The target is a bacterial protein containing a CheW-like domain, a fold known from chemotaxis signalling. The site of interest spans a proline-containing loop, several neighbouring strands and a helix near the C-terminus. The binder is a helical miniprotein of 89 residues.

Target sequence: MKGDKIIIALDAGKFAIQTTAVAGVVEVEKLPFLPGRAGFVTGIISFRNEPVAVVDLAMALGDFSPAERSTHKVIVLRDKGRTLGMDIGEAALSFLWDEEIGGKTTDEKGLFTSGRIYAKDSTIEIIDWPALFNETSRMLTTEENVKKSPNS

Starting binder: MKKYKNLSEEELKELVEEIFDAEEITEEIVEKIKILFNQPNFQEYQEKYYKDKGDDEEKKRFERKWRIVLEVALFGGNLKEFLKARRKR

Here is the predicted structure of the unmutated complex.
């Protein structure tokens, strides 16, 4: 990795993830068919011989009018025991050093963000990918628990 | 270096059936999931397999199994972490 953070430029704004959380970036033309959708969980891919669940970042951040995409860039996030693919679609990404980003960082929390960077020309929201992971896990488990009943 | 050999369509069918008919998620089933996702055309095959299910109950059963596969994937295919997370809930 060549930077302290990945900066992602969505239509809704700029977002950041620490590069230390990034196991890799995979580009695919289409995501595998996923029967039985669960909210913003939109696919599954193979990364280094491992299956990786994929969430649509824009949908997770509240964009419920998805544009058609000709390609998907999936940022694979990993720490001790957790793995999540984050589909940014065709959005631009850059690896930047903290010195290049500059600005002042605050702990302003949102639904799936943990802080903000107030750079000279833009505000960058820091993705709380553990929060995103936890909500994804909850959604998948909740649907499974309902389906365990043999009669309903 | 290629870790998994390419399977025939009949071998893929057997593999999908073994994963989706399993009553428990074991280390063997986790390894079979990894084999499946390393096949060149797994997406095309799973779509065909899903569409070939005859009724809505078979399709719903297939969908439930996919949610379990996704859950296993969240923990990197680590069965111990998957089972630990399920107990915590």
């Amino acid at each position: 990795m060549k930077g302290d953070k990945i900066i992602i430029a969505l239509d809704a704004g700029k977002f950041a993830i620490q590069t230390t959380a990034v196991a890799g970036v995979v580009e695919v033309e289409k995501l595998p068919f996923l029967p039985g959708r669960a909210g913003f969980v939109t696919g599954i891919i193979s990364f280094r011989n491992e299956p990786v669940a994929v969430v649509d970042l824009a949908m997770a951040l509240g964009d419920f009018s998805p544009a058609e995409r000709s390609t998907h860039k999936v940022i694979v996030l990993r720490d001790k025991g957790r793995t999540l693919g984050m589909d940014i679609g065709e959005a631009a990404l850059s690896f930047l050093w903290d010195e290049e980003i500059g600005g002042k960082t605050t702990d302003e929390k949102g639904l799936f963000t943990s802080g903000r960077i107030y750079a000279k020309d833009s505000t960058i929201e820091i993705i709380d990918w553990p929060a995103l992971f936890n909500e994804t896990s909850r959604m998948l488990t909740t649907e499974e628990n309902v389906k365990k009943s043999p009669n309903s | 270096m290629k870790k998994y050999k390419n399977l025939s369509e009949e071998e893929l069918k057997e593999l999908v059936e073994e994963i989706f008919d399993a009553e428990e998620i074991t280390e063997e089933i986790v390894e079979k999931i990894k084999i499946l996702f390393n096949q060149p055309n797994f997406q095309e095959y799973q779509e065909k397999y899903y569409k070939d299910k005859g009724d809505d109950e078979e399709k719903k059963r297939f969908e439930r199994k996919w949610r379990i596969v996704l859950e296993v994937a969240l923990f990197g295919g680590n069965l111990k972490e998957f089972l630990k997370a399920r107990r915590k809930r």

Every structure and effect described here comes from computation, with no binding measurements behind it. Each step is compared with the baseline, the best design up to that point.

## Step 1: Position 75

Glutamine in place of Phe75 is predicted to diminish binding. In the binder's fourth helix, Phe75 rests against the target's Phe133, whereas glutamine only grazes that ring and Gly81. The binder's Asn38 also loses its hydrogen bond to target Ser46, and Tyr4 leaves target Asn49, so the cost may not be purely local.

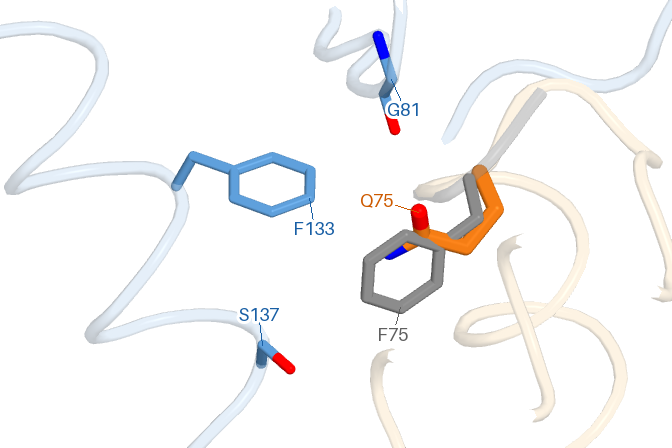
Glutamine in place of Phe75 near target Gly81, Phe133 and Ser137, with the old side chain gray, the new one orange and target residues blue. These views use one predicted model apiece and draw its polar contacts as dashes; the text follows the consensus of the predictions, so the two can differ.

## Step 2: Positions 37, 63 and 75

Tyrosine in place of Phe37, glutamine in place of Glu63 and glutamate in place of Phe75 are together expected to hurt severely. The original residues meet the target at Ile44 and Pro51, at Pro35 and Gly36, and at Phe133, respectively. The mutant cannot be placed reliably on the target, and no single mutation can be blamed.

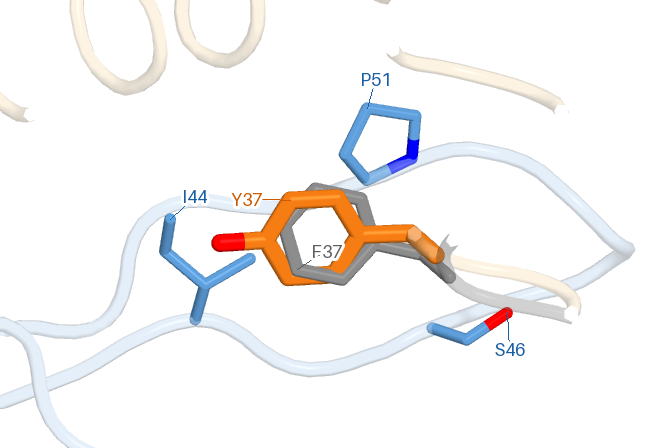
Tyrosine in place of Phe37, with target Ile44, Ser46 and Pro51.

## Step 3: Position 62

Leucine in place of Phe62 leaves predicted binding essentially unchanged. The binder's ring lies against target Pro35, while the smaller leucine makes no lasting contact. That interaction appears dispensable.

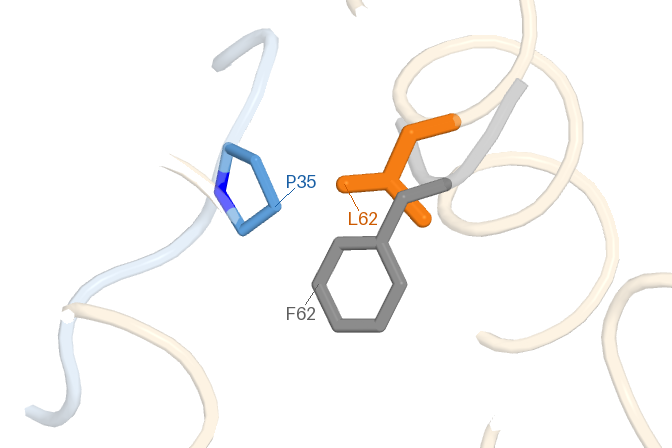
Leucine in place of Phe62, with target Pro35.

## Step 4: Positions 50, 74 and 89

Valine in place of Tyr50, valine in place of Leu74 and threonine in place of Arg89 are predicted to diminish binding sharply. In the baseline, Tyr50 covers target Phe33 and Pro35, Leu74 nestles between the target's strands and helix, and Arg89 hydrogen-bonds to target Ser137. Shortening all three plausibly removes too much contact, though the modelled complex is too uncertain to show this.

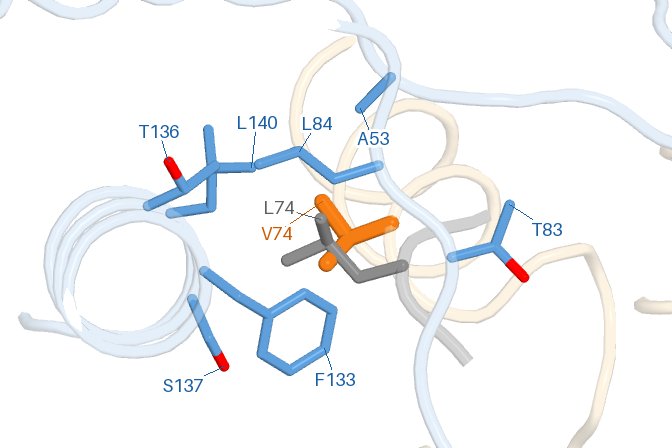
Valine in place of Leu74, with target Ala53, Thr83, Phe133 and Leu140.

## Step 5: Positions 62, 71 and 75

With leucine in place of Phe62, aspartate in place of Glu71 and histidine in place of Phe75, predicted binding holds steady. The binder gives up its contacts from position 62 to target Pro35 and from position 75 to Phe133, and position 71 remains peripheral. Histidine instead hydrogen-bonds to the backbone of target Gly81, and the binder's Arg67 and Glu81 gain contacts, which may offset the losses.

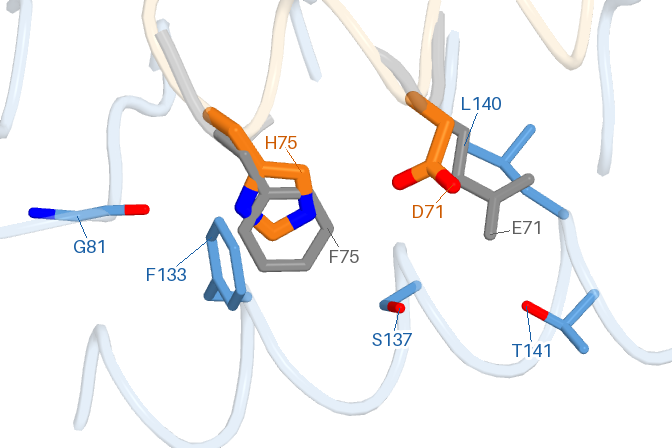
Histidine in place of Phe75 and aspartate in place of Glu71, with target Gly81, Phe133 and Leu140.

## Step 6: Positions 62, 63 and 70

Leucine in place of Phe62, asparagine in place of Glu63 and methionine in place of Leu70 are expected neither to help nor to hurt. Leu62 again misses target Pro35, while Asn63 preserves glutamate's contacts. Flexible, nonpolar methionine keeps target Leu34, Ile44 and Leu140, trading Val41 and Ala53 for Gly36. The binder's Arg67 gains a salt bridge to target Glu143.

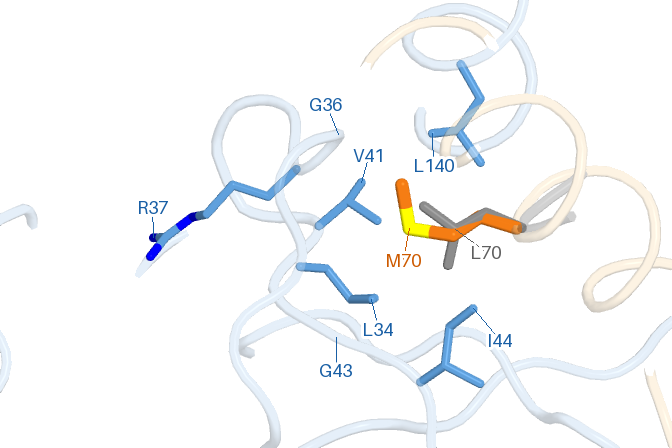
Methionine in place of Leu70, with target Leu34, Gly36, Ile44 and Leu140.

## Step 7: Position 74

Phenylalanine in place of Leu74 is expected to hurt badly. Leucine sits among target Ala53, Phe133, Thr136, Ser137 and Leu140, and its backbone hydrogen-bonds to that of target Thr83. Phenylalanine keeps those neighbours and adds target Leu84, but the backbone bond disappears, as does the bond from binder Arg89 to target Ser137. The ring probably fits the pocket poorly and nudges the helix out of position.

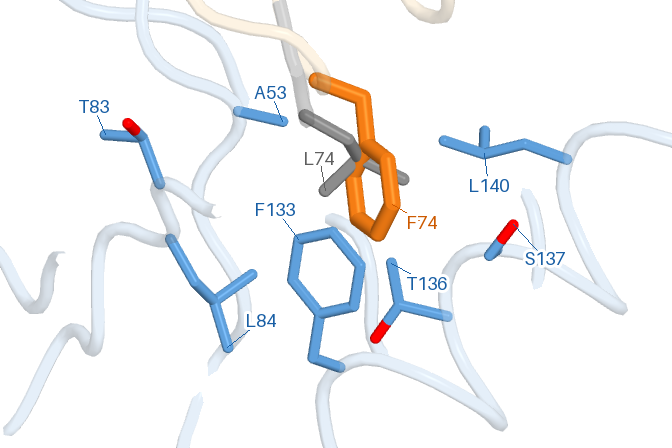
Phenylalanine in place of Leu74, with target Ala53, Thr83, Leu84 and Phe133.

## Step 8: Positions 62, 63 and 74

A steep fall in binding is predicted for lysine in place of Phe62, isoleucine in place of Glu63 and phenylalanine in place of Leu74. The first two positions normally adjoin target Pro35, but the mutant yields no dependable complex to inspect. Phe74 is costly alone and could account for the result.

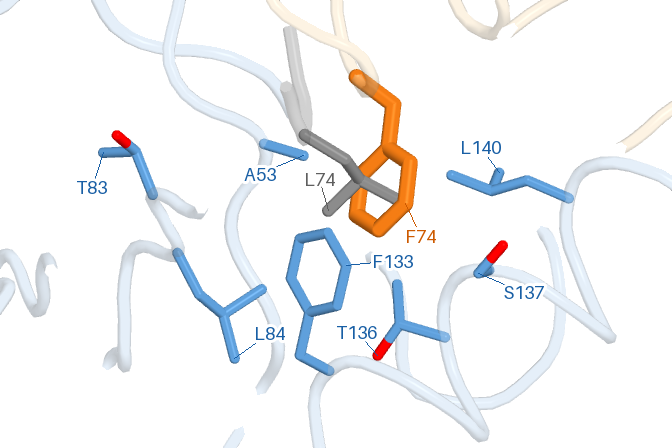
Phenylalanine in place of Leu74, with target Thr83, Phe133 and Leu140.

## Step 9: Positions 64, 74 and 76

Tyrosine in place of Arg64, phenylalanine in place of Leu74 and proline in place of Gly76 are predicted to diminish binding greatly. The binder's Arg64 has no consistent target partner, and Gly76 only skims target Glu50 and Thr83. The new binding geometry is unresolved. Phe74 is again a suspect, and proline may also strain the loop after the helix.

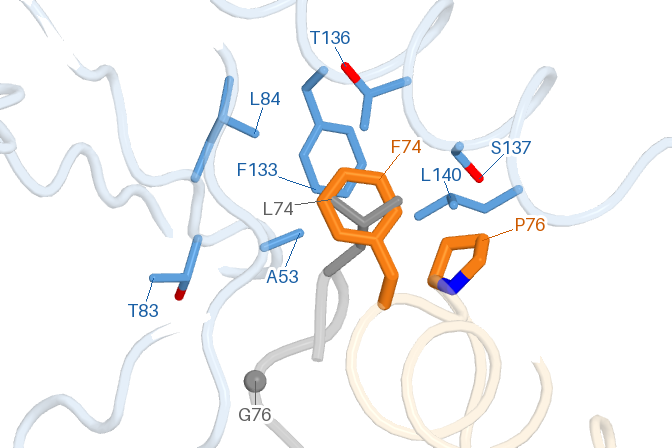
Phenylalanine in place of Leu74 and proline in place of Gly76, with target Ala53, Thr83 and Phe133.

## Step 10: Positions 38, 70 and 71

Histidine in place of Asn38, valine in place of Leu70 and aspartate in place of Glu71 are expected to hurt. Histidine loses asparagine's hydrogen bonds to target Ser46 and the Asn49 backbone. Valine keeps only target Ile44 and Leu140 from leucine's contacts. Aspartate gains a hydrogen bond to target Ser137, apparently too little to compensate, although the individual effects cannot be separated.

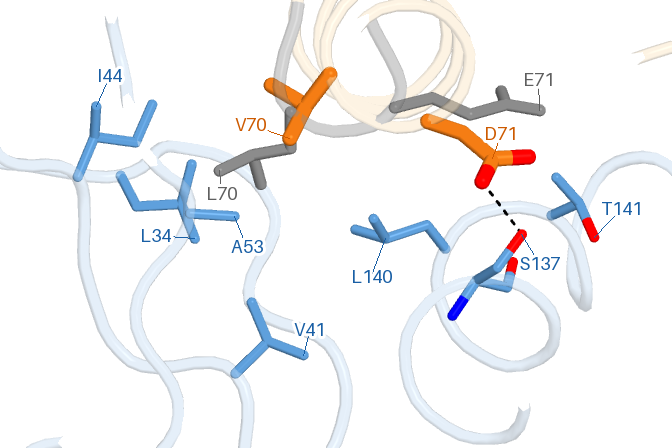
Valine in place of Leu70 and aspartate in place of Glu71, with target Ile44, Ser137 and Leu140.

## Step 11: Position 43

Serine in place of Gln43 is predicted to boost binding. From the binder's third helix, glutamine touches target Lys30 and Pro32 and hydrogen-bonds to the Leu31 backbone. Serine keeps the Pro32 contact and bonds to the target's Phe33 backbone instead. A short polar side chain may suit this loop because it has less freedom to lose on binding. This design becomes the baseline.

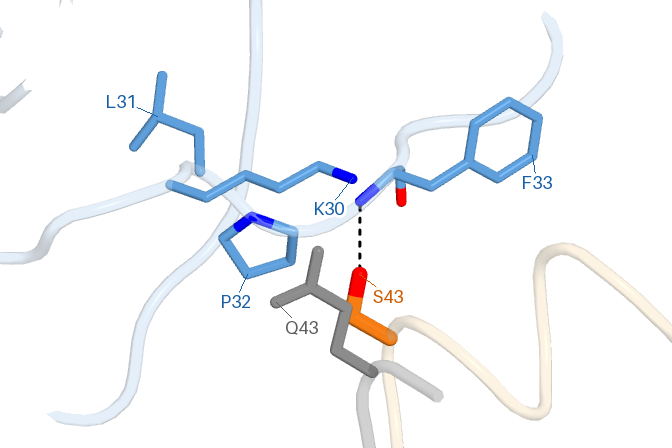
Serine in place of Gln43, with target Lys30, Leu31, Pro32 and Phe33.

## Step 12: Positions 37, 46 and 75

Tyrosine in place of Phe37, leucine in place of Gln46 and glutamine in place of Phe75 are expected to help substantially. Leucine exchanges a hydrogen bond to the target's Phe33 backbone for nonpolar contact with Phe33 and Pro35, a plausible gain now that binder Ser43 bonds to that backbone. Tyr37 keeps target Ile44, while binder Lys34 picks up target Pro51. Gln75 again only brushes the target.

Since Gln75 is unfavourable alone in the starting design, context may matter, and the credit belongs to the combination. All three mutations join the baseline.

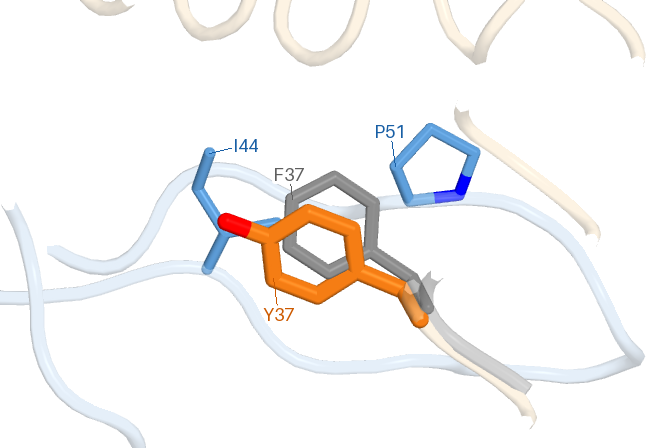
Tyrosine in place of Phe37, with target Ile44 and Pro51.

## Step 13: Position 70

Glycine in place of Leu70 has little predicted effect on binding. Leucine contacts target Leu34, Val41, Ile44, Ala53 and Leu140, a patch that glycine scarcely reaches. The binder's Val69 and Glu71 gain contacts with target Ile44 and Thr141, but these hardly explain such tolerance. The baseline retains leucine.

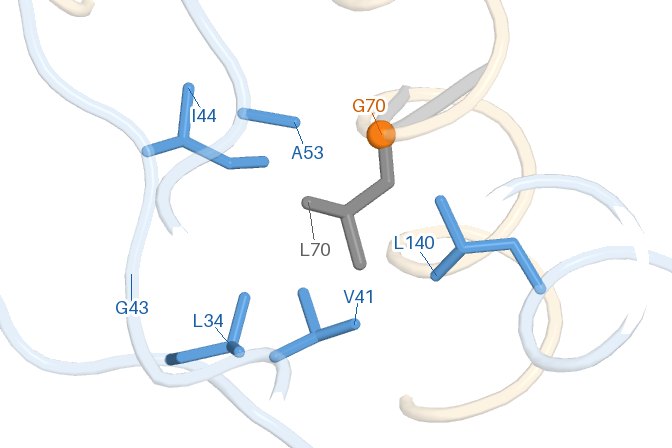
Glycine in place of Leu70, with target Leu34, Val41, Ile44, Ala53 and Leu140.

## Step 14: Position 47

Tryptophan in place of Glu47 is predicted to diminish binding markedly. Both side chains touch target Phe33, but binder Leu46 now loses target Pro35 and binder Lys34 loses target Pro51. The bulky indole may shift the binder's seating, at a cost that renewed contact between binder Asn38 and target Asn49 does not repay.

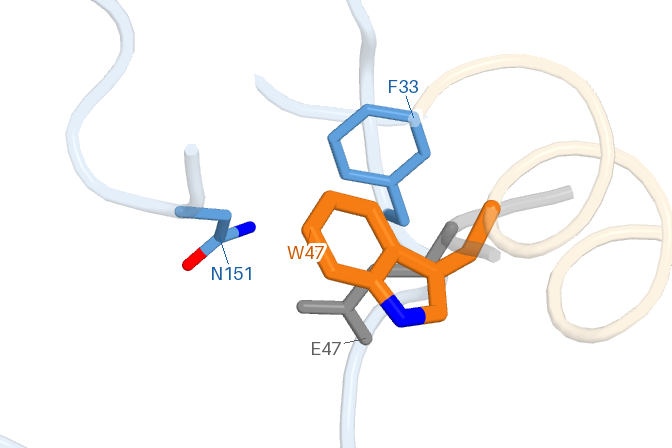
Tryptophan in place of Glu47, with target Phe33 and Asn151.

## Step 15: Position 19

No appreciable change in binding is expected from valine in place of Ile19. This position in the binder's first helix stays clear of the target with either residue. Binder Phe42 slips away from target Pro32 without evident cost, and the baseline stands.

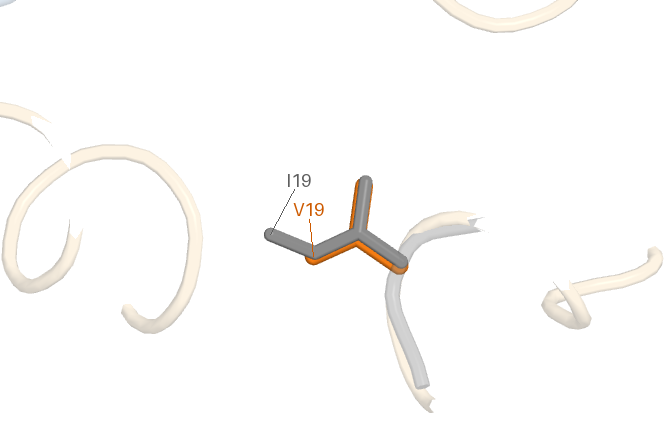
Valine in place of Ile19, with no target residue close enough to draw.

## Step 16: Position 71

Proline in place of Glu71 is expected to hurt considerably. Glutamate lies against target Leu140, close to the like charge of Glu144. Proline removes that repulsion but makes only faint contact, and binder Leu70 loses target Val41 and Ala53. Lacking a backbone amide hydrogen, proline probably distorts the helix that presents binder Leu74.

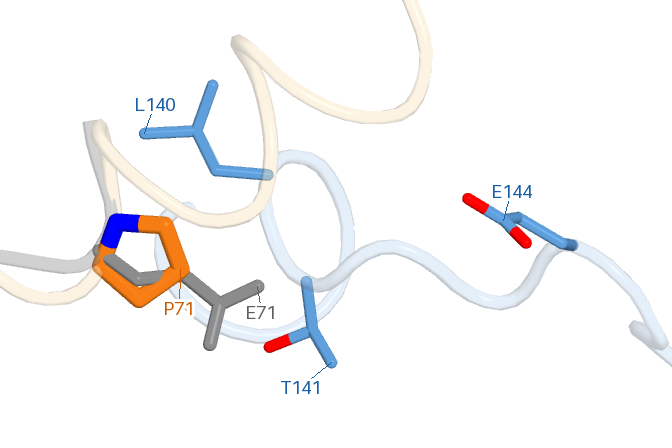
Proline in place of Glu71, with target Leu140, Thr141 and Glu144.

## What the target asks of a binder

The best design is that of step 12, which carries Tyr37, Ser43, Leu46 and Gln75. Its interface is modelled with confidence, and it is predicted to bind far better than the start.

Final binder: MKKYKNLSEEELKELVEEIFDAEEITEEIVEKIKILYNQPNFSEYLEKYYKDKGDDEEKKRFERKWRIVLEVALQGGNLKEFLKARRKR

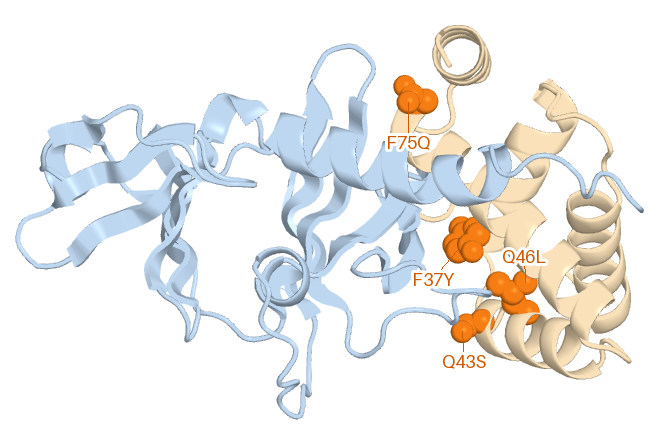
The final complex, with the target pale blue, the binder pale orange and the side chains that differ from the start as orange spheres.

The predictions favor leucine at binder position 74, seated beside target Ala53 and Phe133 with its backbone bonded to Thr83. Along the target's loop from Pro32 to Pro35, they favor a small hydrogen-bonding side chain at binder position 43 and, as part of a combination, leucine at 46, with Tyr50 alongside.

The final model also sets the binder's aromatic residue 37 against target Ile44 and bonds binder Asn38 to target Ser46. Binder Arg67, Arg86 and Arg89 pair with the target's acidic Glu143 and Glu144, though none is tested alone. Binder positions 19, 62 and, despite its many contacts, 70 tolerate smaller side chains, while the preference at 75 seems to depend on context.

The changes to avoid in the binder, on these predictions, are an aromatic ring at 74, tryptophan's bulk at 47 and proline within the fourth helix at 71.